# Recognition of a bacterial C_GCAxxG_C_C family protein by a nanobody

The target, a bacterial C_GCAxxG_C_C family protein: MLKEYIKNGFGIEEDFSCSETILYGANEVWNLGLDQNALKMSAGLSAGCYTDNICGALSAGSMVLSRLYIKERAHENDYNKGLVKELIEGFRQNMGSELCAPLKTNYRTEEEKCRSVIIAAAGVLDQIIEREGLPEGD

The starting binder, a nanobody of 118 residues: QVQLVESGGGLVQAGGSLRLSCAASGFISDRALMAWFRRAPGKEREFVAAIVLSRNFPFYTDSVKGRFTISRDHAKNTVSLQMNSLRPEDTAVYYCATTRVGYGFGYWGQGTRVTVSA

Here is the predicted structure of the unmutated complex.
Amino acid sequence: MLKEYIKNGFGIEEDFSCSETILYGANEVWNLGLDQNALKMSAGLSAGCYTDNICGALSAGSMVLSRLYIKERAHENDYNKGLVKELIEGFRQNMGSELCAPLKTNYRTEEEKCRSVIIAAAGVLDQIIEREGLPEGD
Amino acid sequence: QVQLVESGGGLVQAGGSLRLSCAASGFISDRALMAWFRRAPGKEREFVAAIVLSRNFPFYTDSVKGRFTISRDHAKNTVSLQMNSLRPEDTAVYYCATTRVGYGFGYWGQGTRVTVSA
Repeated sequence: MLKEYIKNGFGIEEDFSCSETILYGANEVWNLGLDQNALKMSAGLSAGCYTDNICGALSAGSMVLSRLYIKERAHENDYNKGLVKELIEGFRQNMGSELCAPLKTNYRTEEEKCRSVIIAAAGVLDQIIEREGLPEGD
Repeated sequence: QVQLVESGGGLVQAGGSLRLSCAASGFISDRALMAWFRRAPGKEREFVAAIVLSRNFPFYTDSVKGRFTISRDHAKNTVSLQMNSLRPEDTAVYYCATTRVGYGFGYWGQGTRVTVSA
């Protein structure tokens, strides 16, 4: 679902980065209830935290999973940890790396920028959420 | 609380058209997503089309893009799915759903059956 929203152009007119596209898009498709103060925190994850480190689409994807599947804190159980690992490893298997530098080399174009990377991250995220189901709101 | 009621399903020949309607009773936030899902016999439920209400932004799964059009009538609190160029593989029960803050798709209709004959 998030993959289709992005494929249909979400984030282009807004001039969103990879991390912003994932977090803002997810907030809208799954009604996560994130306010602007929470959403804007994704800006610093752009371009692998501006150091070509881990892809911002994956960092923002881990925030989405945490918003859905964490009640209070990271160490309450291993459930969300397993989902975040699946996101990263599934993406790496599909795209060859989780790091911005090789991803830009292999997939970035002048016309599309990194949108294929963002769409691929959204696809893995969609599969996880479809399988696990959305929480019933406790 | 929200109740969703689908209508407009039926039997149609391949290449034909149907228009599904989803009427909502109760308040739907402008921050909500309204969507159509479908479930074919023996298959998992799949996403078909959605509209982001705050942006009036429709989007579609690849297999229906260009054939299906989702729209809303805000005054009547209704979302419609115009289905053109129908194929036998579009045969399914079609469900309307909307998001609830913190729950994802917390409200679902009962479904309406669409059968596309060859």

Every structure and binding outcome here comes from prediction, and none from measurement. Numbering is sequential along each chain and follows no antibody scheme. Residues belong to the nanobody unless marked as the target's.

The site comprises the target's N-terminal M1, helical residues including E4, Y5, E28 and V29, and the loop around N31. Nanobody residues L33, F37, F47, F59 and F105 gather around target M1. CDR2 covers target Y5, CDR3 runs past target N31, and framework residue D62 forms a salt bridge with target K7. Each variant is made from, and compared with, the parent sequence, meaning the best design so far.

## The CDR2 face and the tip of CDR3

The first variant is R55Y/G102E. In CDR2, R55 forms salt bridges with target E14 and E28, while in CDR3, G102 shares a backbone hydrogen bond with target N31. Judged against the parent sequence, the pair confers greatly diminished predicted binding. The model finds no reliable placement for the nanobody. Tyrosine cannot supply a positive charge, and glutamate lacks the backbone freedom of glycine, so either mutation could be responsible.

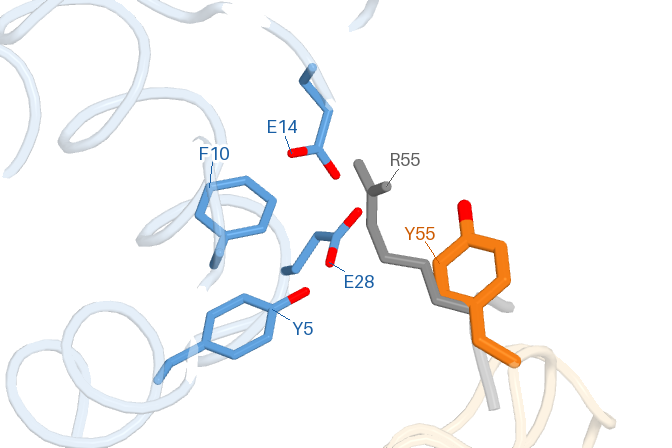
R55Y near target Y5, F10, E14 and E28, with the old side chain in gray, the new one in orange and target residues in blue. In every panel, a dashed line is a polar contact in that particular model; the description keeps to bonds found in a majority of the models.

R55Y/F105L combines the same replacement of the salt-bridging arginine with a change at F105, which rests against target M1. Per the model, this probably impairs recognition severely. No dependable complex emerges. The mutation shared with the previous variant casts suspicion on the loss of R55, although neither variant isolates it.

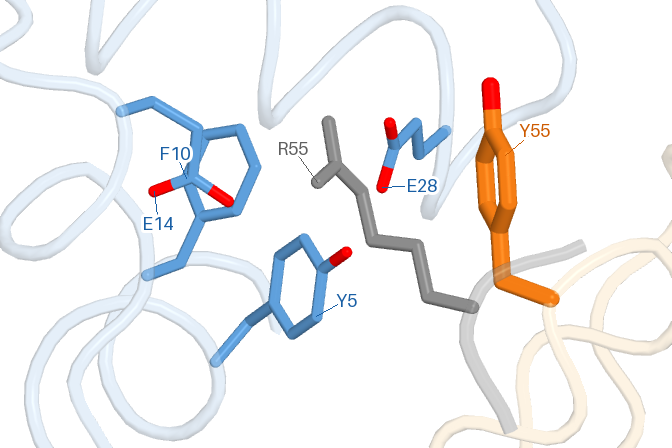
R55Y beside target Y5, F10, E14 and E28.

In R31S/F59I, the outgoing R31 only grazes target E28 and N31, whereas F59 lies across target M1, E4, Y5, N8 and V29. The model suggests that the pair leaves affinity far lower than before. The binding geometry becomes uncertain. A branched isoleucine may be unable to cover the surface that a flat ring spans, though R31S may also contribute.

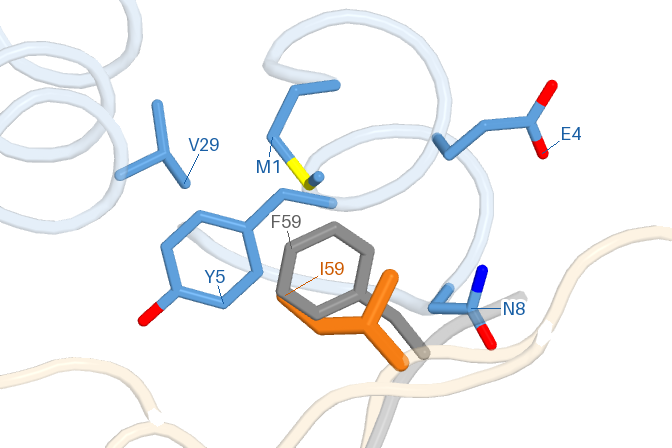
F59I among target M1, E4, Y5, N8 and V29.

Y103R/G106A alters CDR3, where Y103 lies against target E136 and G137 and G106 has no lasting contact. Applied to the parent sequence, the pair is predicted to favor binding, and both mutations are carried forward. R103 touches the same residues as the tyrosine, and A106 stays clear of the target. Arginine may suit the target's acidic tail, or alanine may steady the loop, but the contacts do not explain the gain.

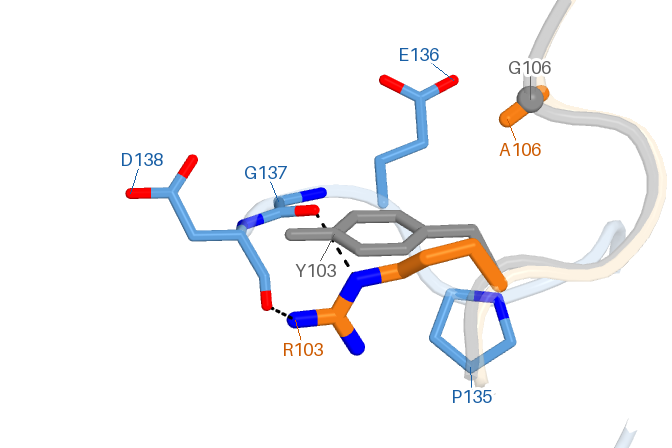
Y103R and G106A, shown with target P135, E136, G137 and D138.

F59M/R100Y replaces the ring lying on target M1, E4, Y5 and N8, along with an arginine that brushes target N31 and D138. Relative to the parent sequence, it confers sharply diminished binding in the prediction. The nanobody cannot be placed with confidence. Since a flexible methionine fares as poorly as isoleucine, the ring at position 59 may be important, although each replacement comes with another mutation.

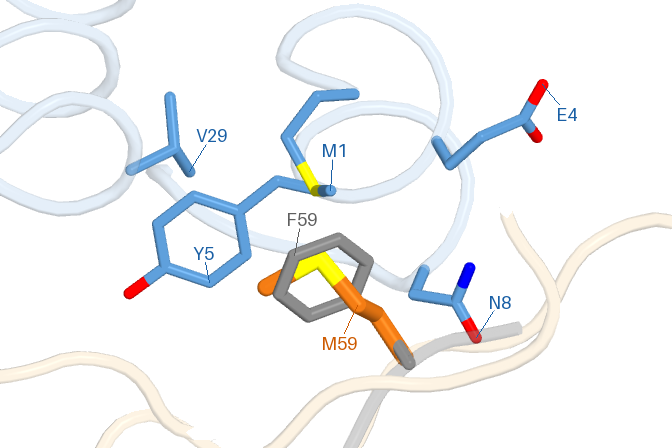
F59M among target M1, E4, Y5, N8 and V29.

## CDR3 between target N31 and the acidic tail

R100S changes only the arginine that skims target N31 and D138. Per the model, it probably leaves recognition intact, and the parent sequence is retained. S100 still brushes target N31. Elsewhere, F57 gains contact with target F10, R103 leaves target E136, and G104 loses a backbone hydrogen bond with target W30. Neither length nor charge seems necessary at position 100.

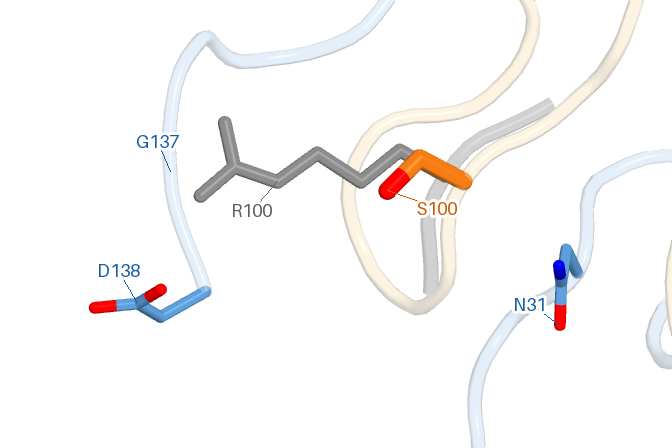
R100S near target N31, G137 and D138.

R103Y/F105L restores tyrosine where R103 meets target E136 and G137, and replaces the F105 ring on target M1. The model suggests that affinity stays about where it was, and the pair is not adopted. Y103 makes only glancing contacts, while L105 stays on target M1. F37 reaches target E130, but F59 leaves target N8 and T99 loses its hydrogen bond to target N31. Leucine appears adequate beside the methionine, although opposing effects of the mutations could cancel.

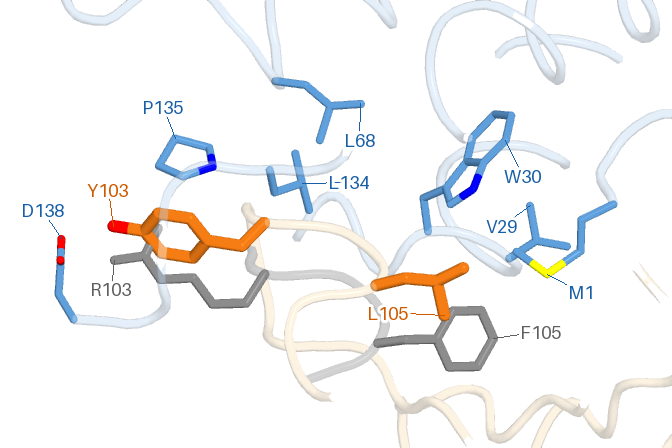
R103Y and F105L with target M1, V29, W30, L68, L134, P135 and D138.

T99R/R103H replaces a threonine that touches and hydrogen-bonds to target N31, and the arginine beside target E136 and G137. Applied to the parent sequence, it is expected to disfavor binding. R99 lies against target W30 and N31 and bonds to the backbone of target E28 and V29. H103 keeps the tail contacts and bonds to the backbone of target G137. However, V101 leaves target N31, and G102 and G104 lose their backbone bonds to target N31 and W30. The new hydrogen bonds apparently fail to repay the lost main-chain pairing.

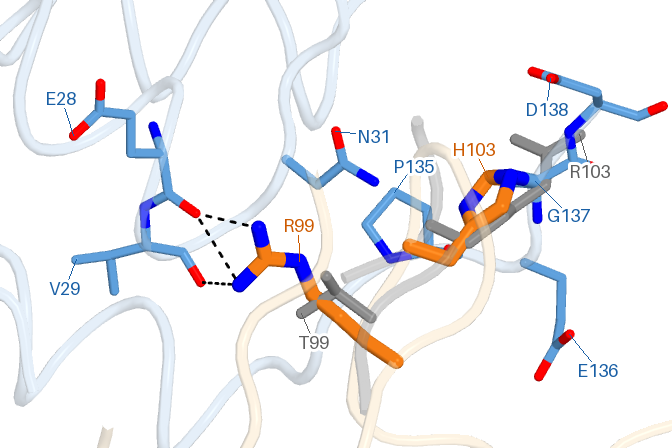
T99R and R103H with target E28, V29, N31 and P135 through D138.

## Around target M1 and Y5

In A50V/R55W, the outgoing A50 lightly touches target M1, and R55 hydrogen-bonds to target Y5 while pairing with target E14 and E28. Judged against the parent sequence, the variant confers much weaker predicted binding. No trustworthy pose is found. Tryptophan, like tyrosine, cannot form the salt bridges, and valine might also crowd the space around target M1.

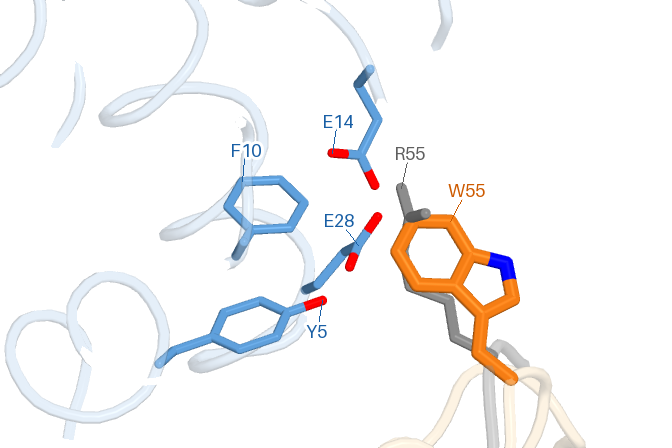
R55W laid onto the parent's pose, with target Y5, F10, E14 and E28.

R100Y/F105L changes the arginine at the fringe of target N31 and D138 and the phenylalanine on target M1. Per the model, it probably enhances recognition, and it becomes the parent sequence. Y100 only grazes target W30 and N31, L105 remains against target M1, and F37 gains target E130. The hydrogen bond from T99 to target N31 disappears, as do the contacts of V101 with target N31 and of R103 with target E136. Leucine may let the framework settle closer, but the F37 contact also appears in R103Y/F105L without a net gain, so neither mutation can claim the credit.

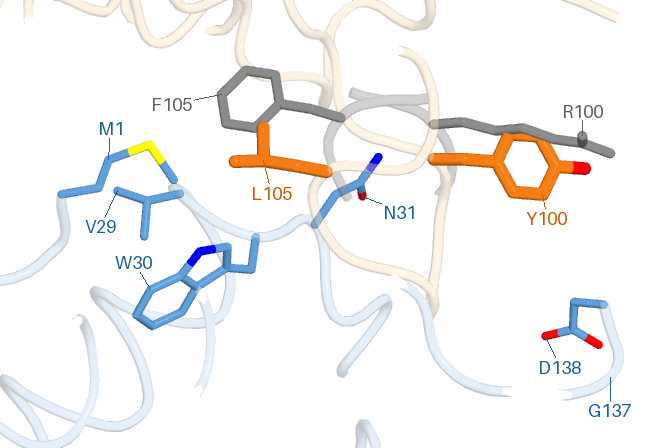
R100Y and F105L with target M1, V29, W30, N31, G137 and D138.

V52L lengthens a CDR2 side chain that rests on target Y5. The model suggests that it leaves affinity higher than before, and it is carried forward. L52 keeps target Y5 and also reaches target E28. The extra carbon probably fills space between the tyrosine ring and the nonpolar stem of the glutamate.

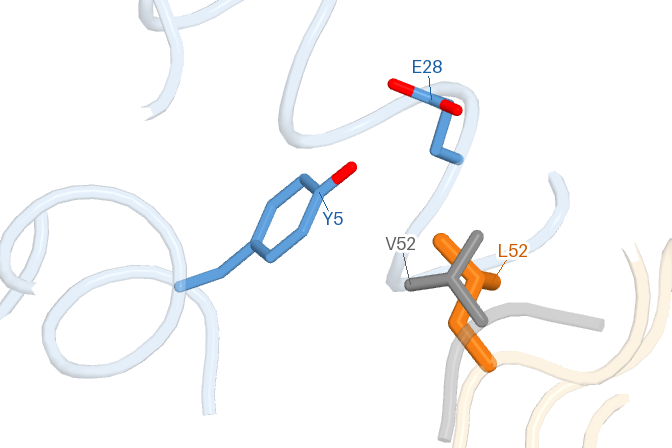
V52L beside target Y5 and E28.

Y100S removes a ring that makes only light contact with target W30 and N31. Applied to the parent sequence, it is computed to be binding-neutral, and Y100 is kept. Serine grazes the same residues, which again suggests that this side chain contributes little directly.

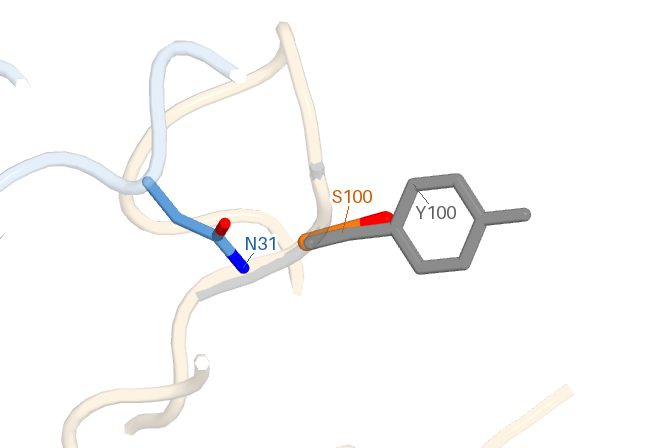
Y100S near target N31.

L52V/Y100R restores starting residues where L52 spans target Y5 and E28 and Y100 skims target W30 and N31. Compared with the parent sequence, it confers diminished predicted binding. V52 touches target Y5 but no longer target E28, R100 remains peripheral, and T99 regains its hydrogen bond to target N31. Given the effect of V52L alone, the shorter side chain at position 52 is the likelier cause.

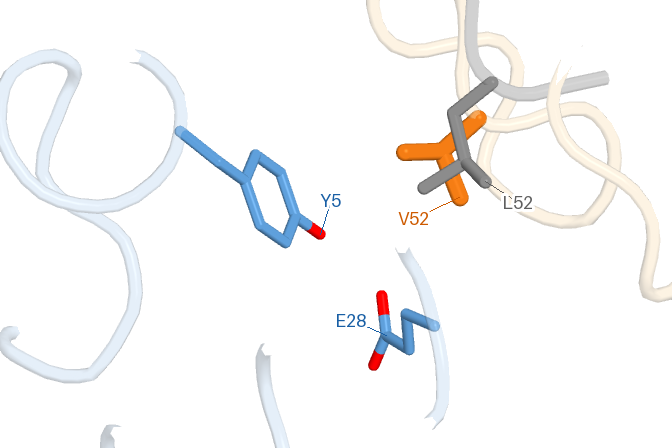
L52V beside target Y5 and E28.

## The loops facing target E28 to N31

R31H/G102I replaces a CDR1 arginine that brushes target E28 and N31, and the glycine whose backbone pairs with target N31. Per the model, it probably impairs recognition by a wide margin. Neither new residue holds a steady contact. F37 leaves target M1, L52 leaves target E28 and T99 leaves target N31, while contacts appear with target N8, L134 and E136. A branched residue at position 102 may prevent the loop shape needed for backbone pairing, although R31H is not excluded.

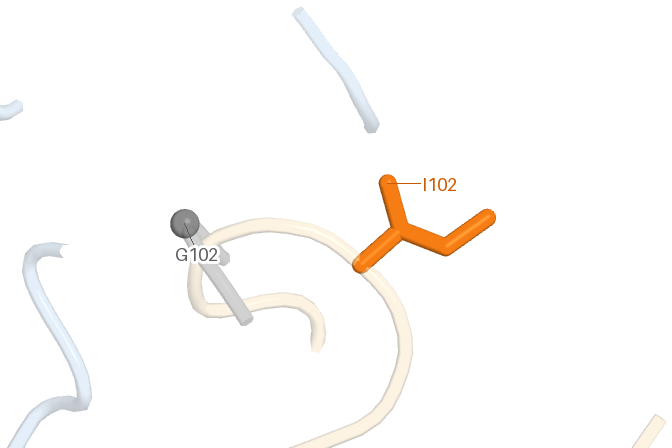
G102I, with the parent nanobody laid onto the variant's pose.

R55L/R103I replaces R55, now bonded to target Y5 and E28, and R103, now only skirting target N31 and L68. The model suggests that affinity ends up far lower than before. No convincing complex is obtained. Position 103 has accepted an uncharged residue in R103Y/F105L, so the lost salt bridge and hydrogen bond of R55 are the more plausible explanation.

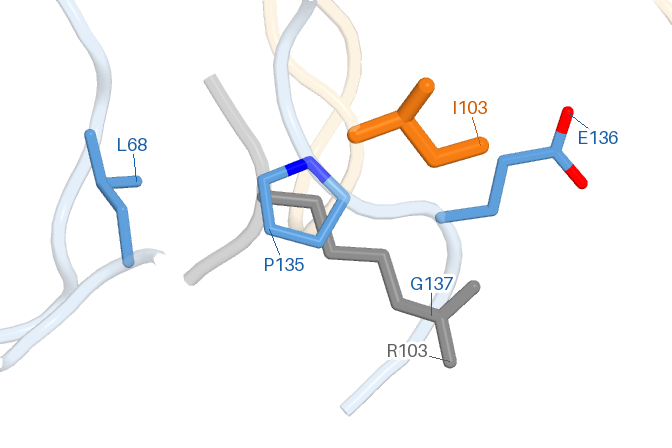
R103I with target L68, P135, E136 and G137.

N56D places a negative charge at a CDR2 position with no persistent target contact. In the parent sequence, it is predicted to be binding-neutral, and it is not retained. D56 also stays clear of the target, which probably explains why the charge is tolerated right next to R55.

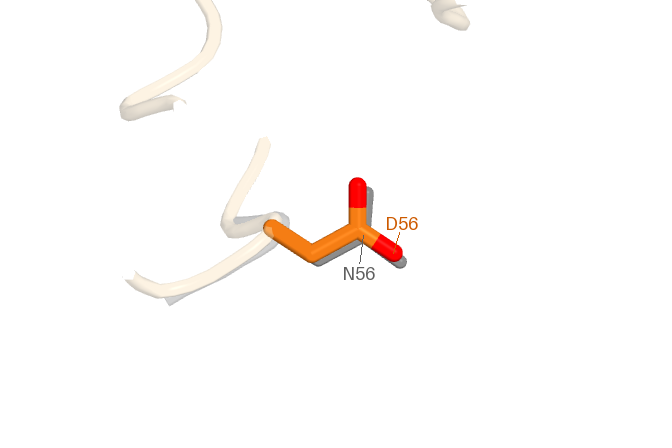
N56D, with no target residue close enough to be drawn.

A35F/G102P changes a CDR1 alanine that just reaches target M1, and the glycine paired with the backbone of target N31. Judged against the parent sequence, it confers greatly diminished modelled binding. The pose shifts: F35 lies on target M1, while F37 and L105 lose it. P102 has no steady contact and T99 leaves target N31, as new contacts form with target N8, E130 and E136. Proline restricts the backbone and has no amide hydrogen to donate, and the added ring may displace its neighbors, so either mutation could do the damage.

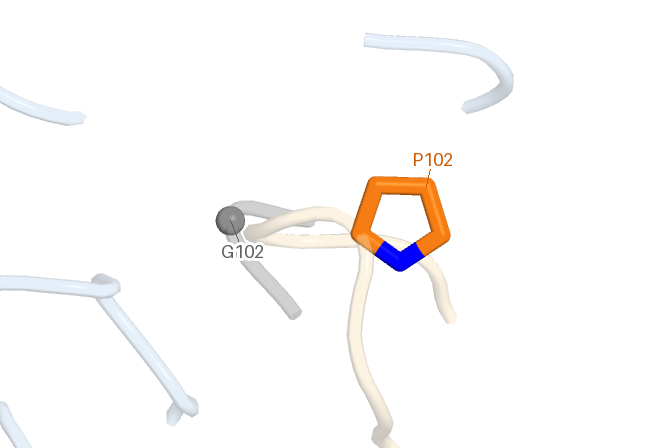
G102P, with the parent nanobody superimposed on the variant's pose.

T99S removes a methyl group from the threonine lying against target W30 and N31. Per the model, it probably impairs recognition, and the parent sequence stands. S99 touches and hydrogen-bonds to target N31 but no longer rests on target W30. Threonine's compact nonpolar contact seems to be worth more here than that hydrogen bond.

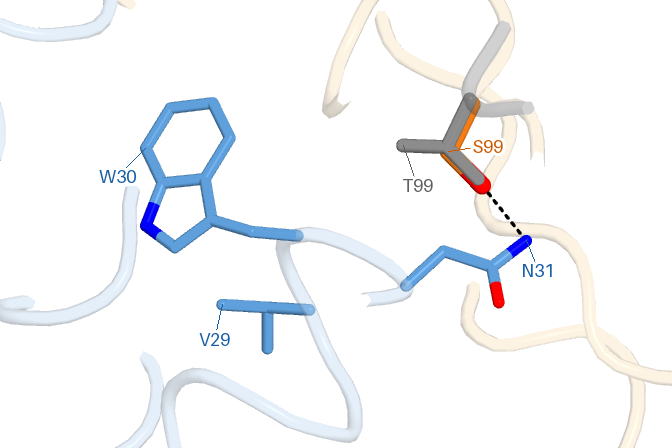
T99S beside target V29, W30 and N31.

## The assembled interface

The best design overall carries V52L/R100Y/Y103R/F105L/G106A. It is predicted to bind far better than the starting nanobody, and its interface is modelled with confidence.

Its sequence: QVQLVESGGGLVQAGGSLRLSCAASGFISDRALMAWFRRAPGKEREFVAAILLSRNFPFYTDSVKGRFTISRDHAKNTVSLQMNSLRPEDTAVYYCATTYVGRGLAYWGQGTRVTVSA

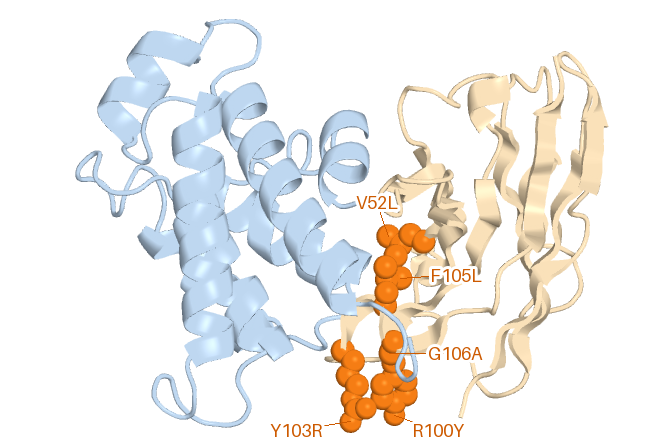
The whole final complex, with the target in pale blue, the nanobody in pale orange and the side chains that differ from the start as orange spheres.

## What the target wants from a binder

The predictions favor a hydrophobic enclosure for target M1, built from L33, F37, F47, F59 and L105. The framework extends the interface through W108 on target G133, L134 and P135, and through the salt bridge from D62 to target K7, although no variant tests those positions.

In CDR2, they favor leucine at position 52 to span target Y5 and E28, and arginine at 55 to bond with both. The rings of F57 and F59 cover the helix around target Y5. Every variant that replaces R55 or F59 fares far worse in the model, though always with a second mutation present.

In CDR3, they favor threonine at position 99 over serine, and they keep G102 and G104 paired with the backbone of target N31 and W30. Position 100 tolerates quite different side chains, and position 56 in CDR2 accepts aspartate.

The predictions argue against uncharged residues at 55, nonaromatic residues at 59 and bulky or rigid residues at 102, and more tentatively against extra bulk at 35, 50 or 99. They give no support to adding side-chain hydrogen bonds at the expense of backbone pairing or close nonpolar fit.